Design review of a nanobody against a Brevundimonas DUF3168 protein

The starting design is a 118-residue nanobody (VHH) that has no reliably predicted position on its target, a DUF3168 domain-containing protein from Brevundimonas. All structures and outcomes here are computed predictions, untested by experiment.

Target sequence: MASAAPSYALADDPRRSQGHPEGHRLMSDPALALQDAIEATLTAYAPLQAIGTAGKVVIHTMSAPNGAAFPYVVIGEDQVLDDSTECLDGSEVYSTVHCWARASDDPENSRRETKAMAAAIRQALKTITVPGFDVVLIEFDSARHLTAADGLTAHAVLTFRLLLDPV

Starting design: QGQLVESGGGLVQPGGSLRLSCADAGDNFDQYAVAWYRQAPGKERELVARILIDGTTKYADFVKGRFTISRDNAKSTLYLQMNSLKPEDTAMYYCARPDLERPGEDYWGQGTRVTVSA

This is the structural model for those sequences.
């Protein structure tokens, strides 16, 4: 007997909806949904934004443009780990968030800024919501604090581990 | 890795109430969703209620307002208030959280028995 099952597999082809007008839900990629949610959450989080020049910390994805104004955040590459057990619904995602700061000619202030940004980001993400997913776990995994080759720019790399179940 | 310890089960008559507690000995309680499951003899475990990190609650259809899940992150404790109990609610009740070392798996407590009988 033919299965009625695969209503969601073709969400990226607009012509597929011609034969089925009912509202098949689109399944988002968990890494993309998480990236968008982090960007929206950090953009809206006043304690992070208050650290920025003129009250603004721009959130970039994957990379910042040349000449991006400090301080800024880059949401880095995610690593989605497939569940190798019989659990069919969940995804484990490691996501990186990068803070960049340069406080004029004082490298100590640059490091203070990235540490303040890191603390604000950790607080902001504690109760993150990700559209299309239940956040089953969020764990702050690690932070690395670096100074760039110019001796003035501070760089923090935060890694978060999440478990996401589709709703 | 904290151990989960359920308590508050017992024998109660139909229409009665019980409050279950689940104490988490670990330091990470505020980082994960927690849930109550139940298992009657010879049946599969089934979700009763879940409370997410942001406090959002979800209930199985059979609960229909009779049970209330809550969490107290300061005490690292999960609760289930069960009212209007029915004989069909007789089961072992378990709290569960994500297993921090095995993604996609749950970590379970030992369970507390609830018996609803005339």
């Amino acid at each position: 007997m033919a299965s009625a099952a695969p209503s969601y597999a073709l969400a990226d082809d607009p012509r597929r909806s011609q034969g089925h007008p009912e509202g098949h839900r689109l399944m988002s990629d968990p890494a993309l949904a998480l990236q968008d949610a982090i960007e929206a959450t950090l953009t809206a989080y006043a304690p992070l934004q208050a650290i920025g020049t003129a009250g603004k910390v721009v959130i970039h994805t994957m990379s910042a443009p040349n000449g991006a104004a400090f301080p800024y955040v880059v949401i880095g590459e995610d690593q989605v780990l497939d569940d190798s057990t019989e659990c069919l619904d969940g995804s484990e995602v490691y996501s990186t968030v990068h803070c960049w700061a340069r406080a004029s000619d004082d490298p100590e202030n640059s490091r203070r800024e990235t540490k303040a940004m890191a603390a604000a980001i950790r607080q902001a993400l504690k109760t993150i919501t990700v559209p299309g997913f239940d956040v089953v776990l969020i764990e702050f995994d690690s932070a690395r604090h670096l100074t760039a080759a110019d001796g003035l720019t501070a760089h923090a790399v935060l890694t978060f581990r999440l478990l996401l179940d589709p709703v | 890795q904290g151990q989960l310890v359920e308590s508050g089960g017992g024998l109660v008559q139909p229409g009665g109430s019980l409050r279950l507690s689940c104490a988490d000995a670990g330091d990470n309680f505020d980082q994960y969703a927690v849930a109550w499951y139940r298992q009657a003899p010879g049946k599969e475990r089934e979700l009763v209620a879940r409370i997410l990190i942001d406090g959002t609650t979800k209930y199985a259809d059979f609960v229909k307002g009779r049970f209330t899940i809550s969490r107290d992150n300061a005490k690292s404790t999960l609760y289930l208030q069960m009212n209007s109990l029915k004989p069909e609610d007789t089961a072992m009740y378990y709290c569960a959280r994500p297993d921090l070392e095995r993604p996609g798996e749950d970590y379970w407590g030992q369970g507390t028995r609830v018996t609803v009988s005339a």

Residues are numbered sequentially along each chain, not by an antibody scheme. Each candidate is made from, and compared with, the parent sequence, meaning the best design so far.

1. Q31F puts an aromatic ring in place of the binder's Gln31, a CDR1 residue with no assignable contacts. The edit likely disfavors complex formation. The nanobody's position stays uncertain, so no contact explains the loss.

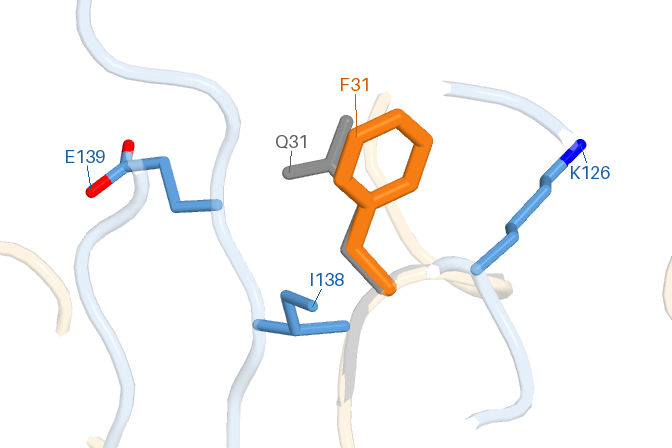
Q31F near target Lys126, Ile138 and Glu139, with the old side chain gray, the new one orange and target residues blue. The close-ups each come from a single predicted structure, whose polar contacts are dashed; the discussion ignores those that don't recur across predictions.

2. A33I+K58N+P103L changes one residue in each CDR, none with an established partner. Following these edits, the nanobody is expected to bind less tightly. No clear pose emerges, and the three effects cannot be separated.

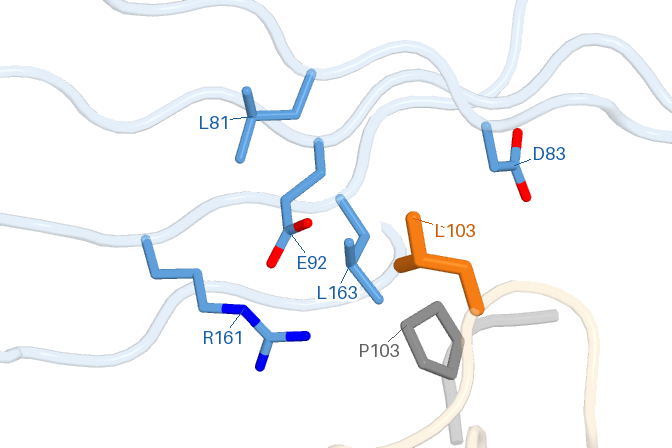
P103L with target Leu81, Asp83, Glu92, Arg161 and Leu163.

3. Y32I replaces CDR1's Tyr32, whose contacts are undefined, with a branched aliphatic residue. Under this edit, the predicted interface becomes weaker. There is still no dependable pose to show why.

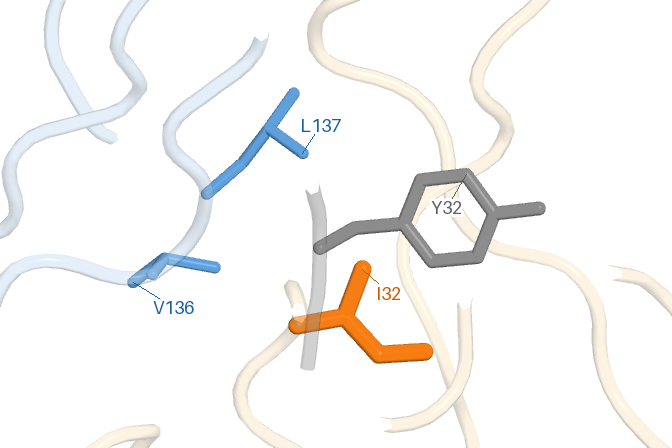
Y32I with target Val136 and Leu137.

4. Y32F keeps the ring of the same tyrosine and removes its hydroxyl. The computed outcome is a less stable complex, again without a settled pose. Both replacements lack the hydroxyl, but nothing identifies a partner for it.

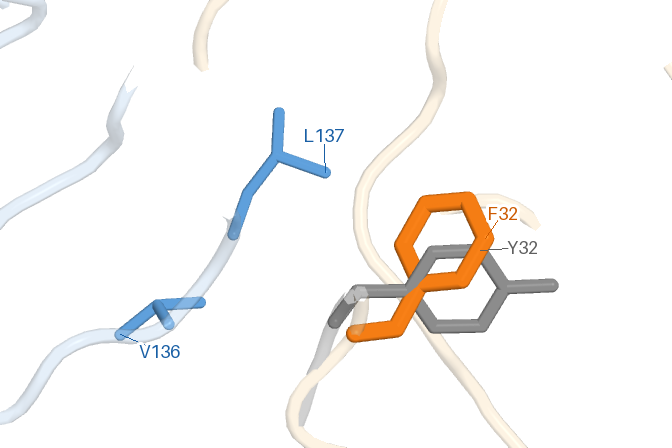
Y32F with target Val136 and Leu137.

5. L52D puts a negative charge at CDR2's Leu52, which has no defined contact. With this edit, modelled binding comes out weaker than for the parent sequence. The docking remains unresolved, as does the cause.

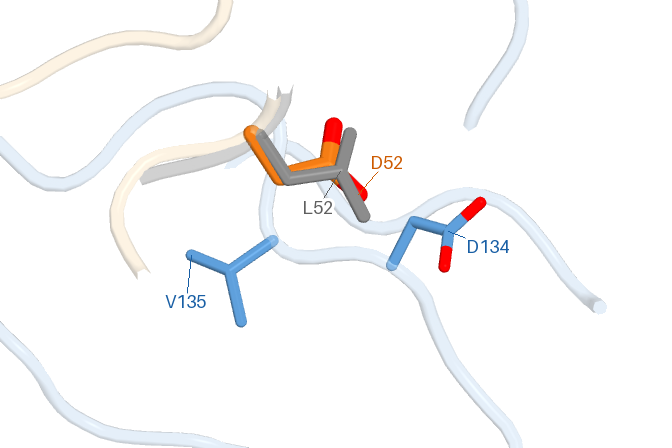
L52D with target Asp134 and Val135.

6. L100E makes CDR3's Leu100, also without a known partner, acidic. The edit likely disfavors complex formation. The placement is too uncertain to blame any particular contact.

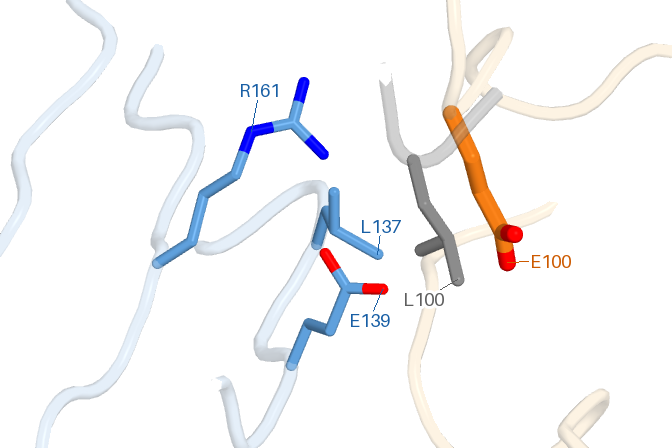
L100E with target Leu137, Glu139 and Arg161.

7. L52K gives the binder's still unplaced Leu52 a positive charge. Following this edit, the nanobody is predicted to bind less tightly, and its pose stays unclear. Since either charge does worse, the position may prefer a nonpolar side chain.

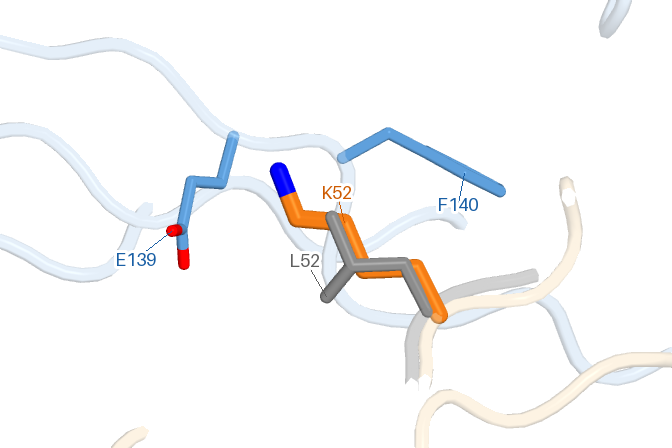
L52K with target Glu139 and Phe140.

8. Q31S+L100R+P103V alters one CDR1 and two CDR3 residues, all without defined contacts. Under these edits, the predicted interface becomes stronger, and the candidate becomes the parent sequence. A credible pose now appears along the target's strands. Binder Ser31 hydrogen-bonds to the backbone of target Ile138 through both its own backbone and its hydroxyl. Binder Arg100 forms a salt bridge with target Glu139 and a backbone hydrogen bond to target Arg161, while binder Val103 rests against target Glu92. Backbone pairing and complementary charge plausibly anchor the loops, though no single edit can take the credit.

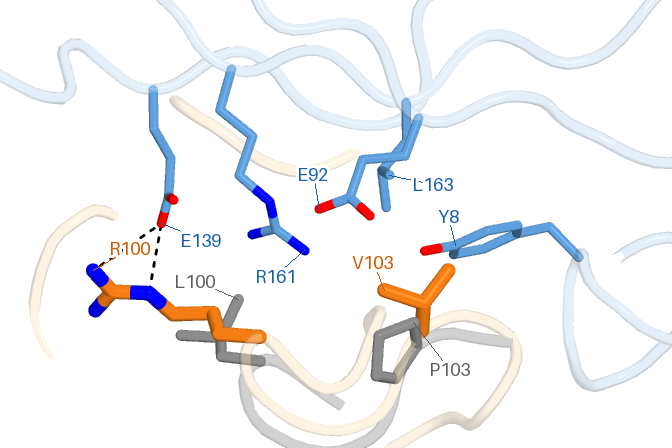
P103V and L100R with target Tyr8, Glu92, Glu139, Arg161 and Leu163.

9. D54S shortens and neutralizes CDR2's Asp54, which lies against target Thr129. The computed outcome is a complex of about unchanged stability, so the parent sequence stays. Ser54 only grazes target Thr127 and Thr129, and as the pose shifts, binder Arg50 loses its salt bridge with target Asp165. Those contacts may matter little here, or their loss may be offset.

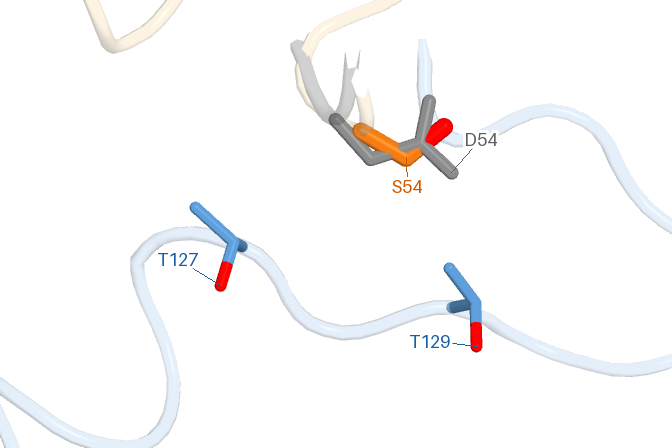
D54S with target Thr127 and Thr129.

10. S31F puts a bulky ring at binder Ser31, which hydrogen-bonds to the backbone of target Ile138. With this edit, predicted binding comes out weaker than for the parent sequence. The nanobody no longer docks reliably, probably because phenylalanine lacks the hydroxyl and fits poorly so close to the strand.

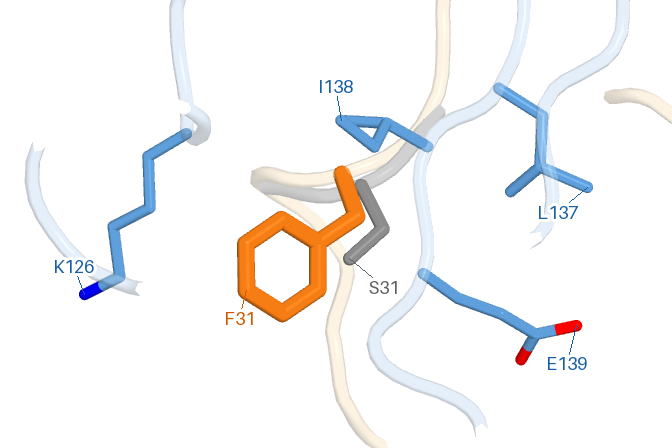
S31F with target Lys126, Leu137, Ile138 and Glu139.

11. I53P introduces proline at CDR2's Ile53, which contacts target Val135 and Leu137. The edit likely favors complex formation and is carried forward. Pro53 sits against target Ile138 in a shifted pose. Binder Asp30 and Arg50 gain salt bridges with target Lys126 and Asp134, respectively, and binder Tyr37 meets target Leu10. Proline restricts the backbone and may hold CDR2 in a shape that seats the neighboring residues better.

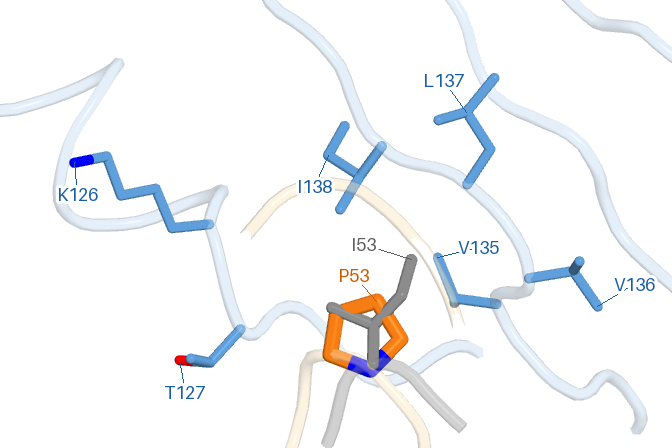
I53P with target Lys126, Thr127, Val135, Val136, Leu137 and Ile138.

12. S31V+Y32I+K58H changes three binder residues: Ser31, bonded to target Ile138; Tyr32, lying on target Leu137; and Lys58, salt-bridged to target Asp12. Following these edits, the nanobody is expected to bind far less tightly. Val31 keeps the backbone pairing and touches target Lys126 and Ile138, but cannot make the hydroxyl's bond. Ile32 still meets target Leu137, and His58 hydrogen-bonds to target Asp134. The pose moves, separating binder Tyr37 from target Leu10 and binder Pro53 from target Ile138. The lost polar contacts may contribute, but the blame cannot be apportioned.

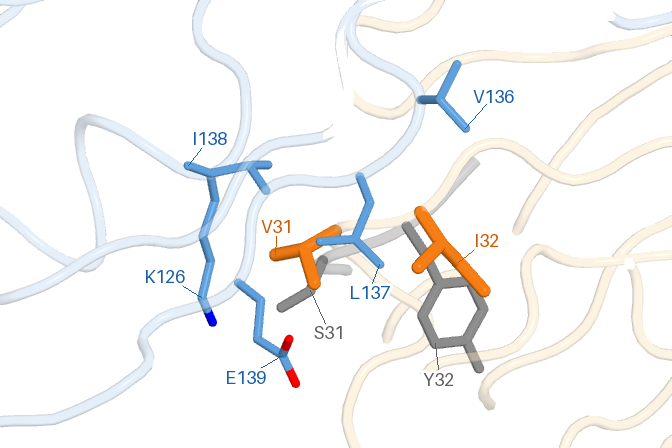
S31V and Y32I with target Lys126, Val136, Leu137, Ile138 and Glu139.

13. Y32I alone replaces the binder ring that lies on target Leu137. Under this edit, the modelled interface becomes neither clearly stronger nor weaker, and the parent sequence stays. Ile32 keeps that contact, although a shift parts binder Tyr37 from target Leu10. Nonpolar packing seems sufficient in this background, whereas the same edit hurt the starting design. The previous candidate's large loss therefore probably involves S31V, K58H or the combination of edits.

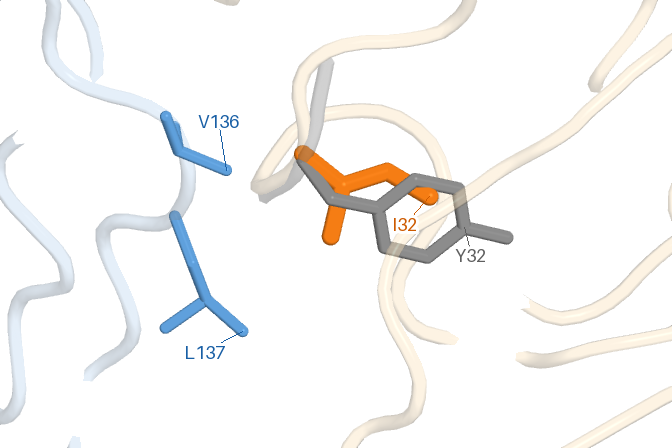
Y32I with target Val136 and Leu137.

14. L52Q puts a polar amide at binder Leu52, which leans on target Asp134. The predicted outcome is a greatly destabilized complex. No reliable pose survives. Together with the aspartate and lysine results, this suggests that leucine's nonpolar shape matters even beside an acidic target residue.

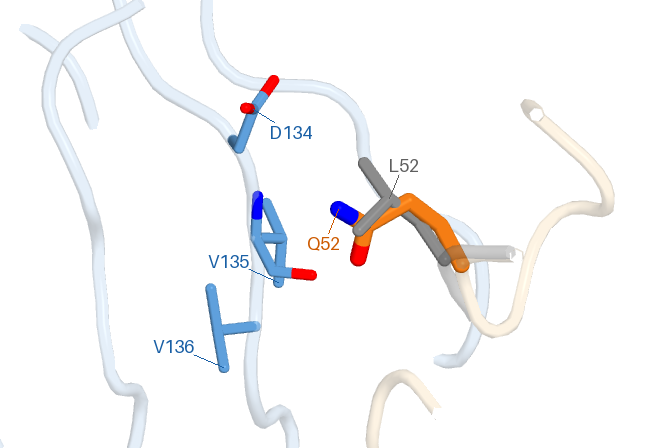
L52Q with target Asp134, Val135 and Val136.

15. S31L+L52I+V103H edits binder Ser31, bonded to target Ile138; binder Leu52, against target Asp134; and binder Val103, against target Glu92 and Leu163. With these edits, computed binding comes out far weaker than for the parent sequence. The docking becomes uncertain. A missing hydroxyl, altered branching or a larger, more polar CDR3 residue could each be responsible.

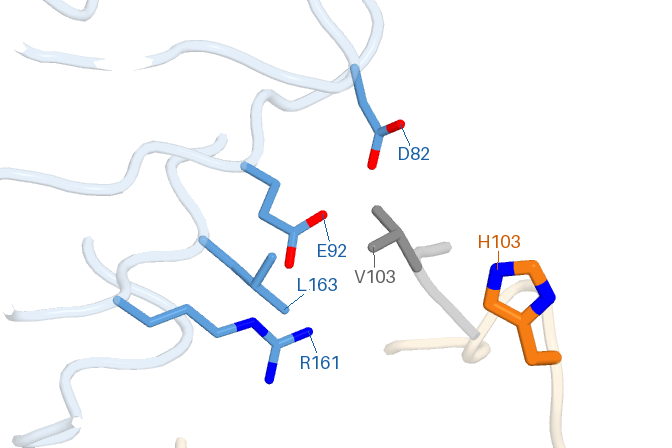
V103H with target Asp82, Glu92, Arg161 and Leu163.

16. S31K exchanges binder Ser31, the hydrogen-bonding partner of target Ile138, for a long cationic residue. The edit likely disfavors complex formation by a wide margin. The nanobody adopts a different pose in which Lys31 has no consistent partner. This supports the inference that the site needs a small side chain able to bond to the target's backbone.

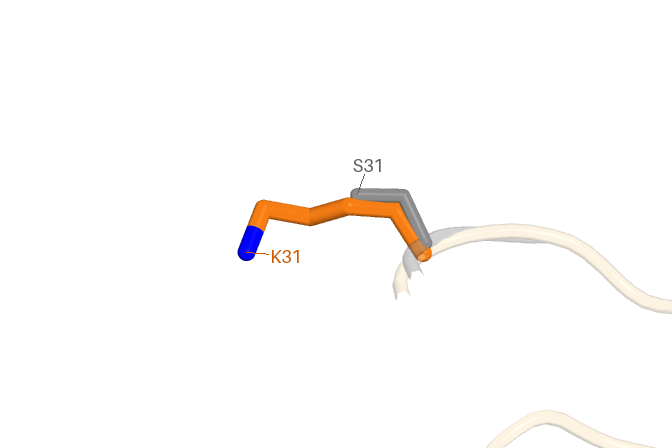
S31K, with no target residue near enough to be drawn.

17. D54T places a neutral, beta-branched residue at binder Asp54, which now contacts target Thr127 and Thr129. Following this edit, the nanobody is predicted to bind far less tightly. Thr54 retains only target Thr127. The pose shifts, and binder Asp30, Tyr37 and Pro53 lose their respective contacts with target Lys126, Leu10 and Ile138. Branching next to the proline may disturb how CDR2 sits.

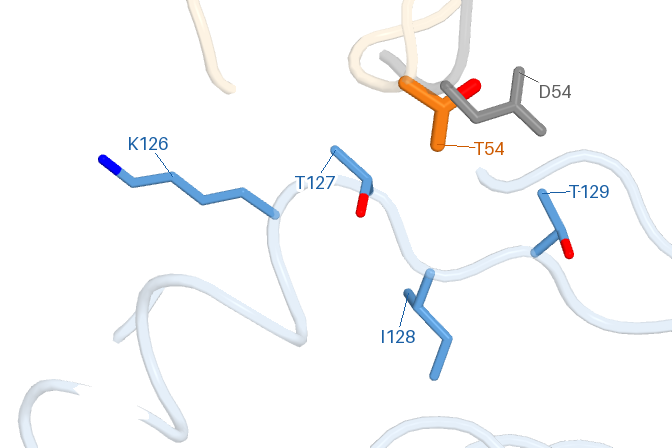
D54T with target Lys126, Thr127, Ile128 and Thr129.

18. D54S trims the same aspartate beside target Thr127 and Thr129, this time with binder Pro53 in place. Under this edit, the predicted interface becomes stronger, and the edit is kept. Ser54 only brushes target Thr127, Ile128 and Thr129, and a shift takes binder Tyr37 off target Leu10, so the contacts do not explain the gain. A small, unbranched residue may fit more easily against this target loop, but apparently only after I53P, since the edit was neutral before.

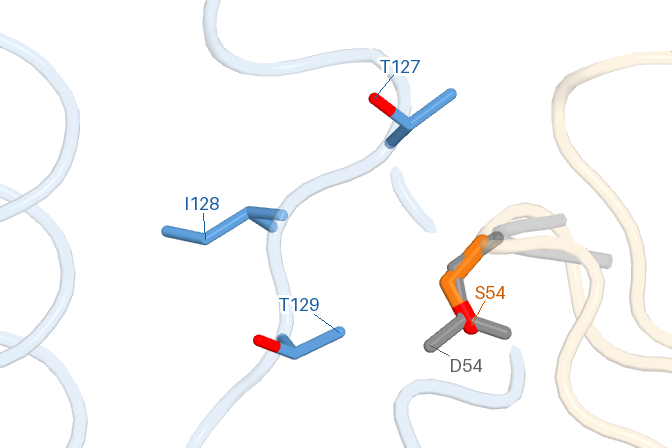
D54S with target Thr127, Ile128 and Thr129.

The best design is candidate 18, which carries Q31S+I53P+D54S+L100R+P103V. It is predicted to bind far better than the starting design, with moderate confidence in the modelled interface.

Final design: QGQLVESGGGLVQPGGSLRLSCADAGDNFDSYAVAWYRQAPGKERELVARILPSGTTKYADFVKGRFTISRDNAKSTLYLQMNSLKPEDTAMYYCARPDRERVGEDYWGQGTRVTVSA

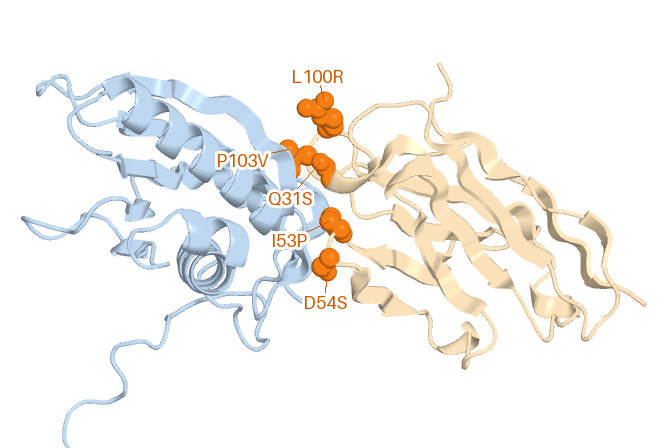
The final complex, with the target pale blue, the binder pale orange and side chains that differ from the start as orange spheres.

The predictions favor a binder that pairs its CDR1 backbone with the target strand running from Asp134 to Glu139. Binder Ser31 pairs with target Ile138 and adds a hydroxyl bond, while binder Ala33 pairs with target Val136. Hydrophobic packing surrounds these bonds: binder Tyr32, Pro53, Pro98 and Val103 meet target Leu137, Ile138, Val136 and Leu163, respectively. Salt bridges join binder Asp30, Lys58 and Arg100 to target Lys126, Asp134 and Glu139, although binder Arg100 also lies near the like charge of target Arg161.

In CDR2, the predictions favor leucine at 52, against target Asp134, followed by proline at 53 and a small serine at 54. Binder position 32 tolerates isoleucine once the pose is established, without benefit. Arginine at 100 and valine at 103 are supported only as a set with Ser31. The models argue against larger side chains at binder position 31, polar or charged ones at 52, threonine at 54 and glutamate at 100.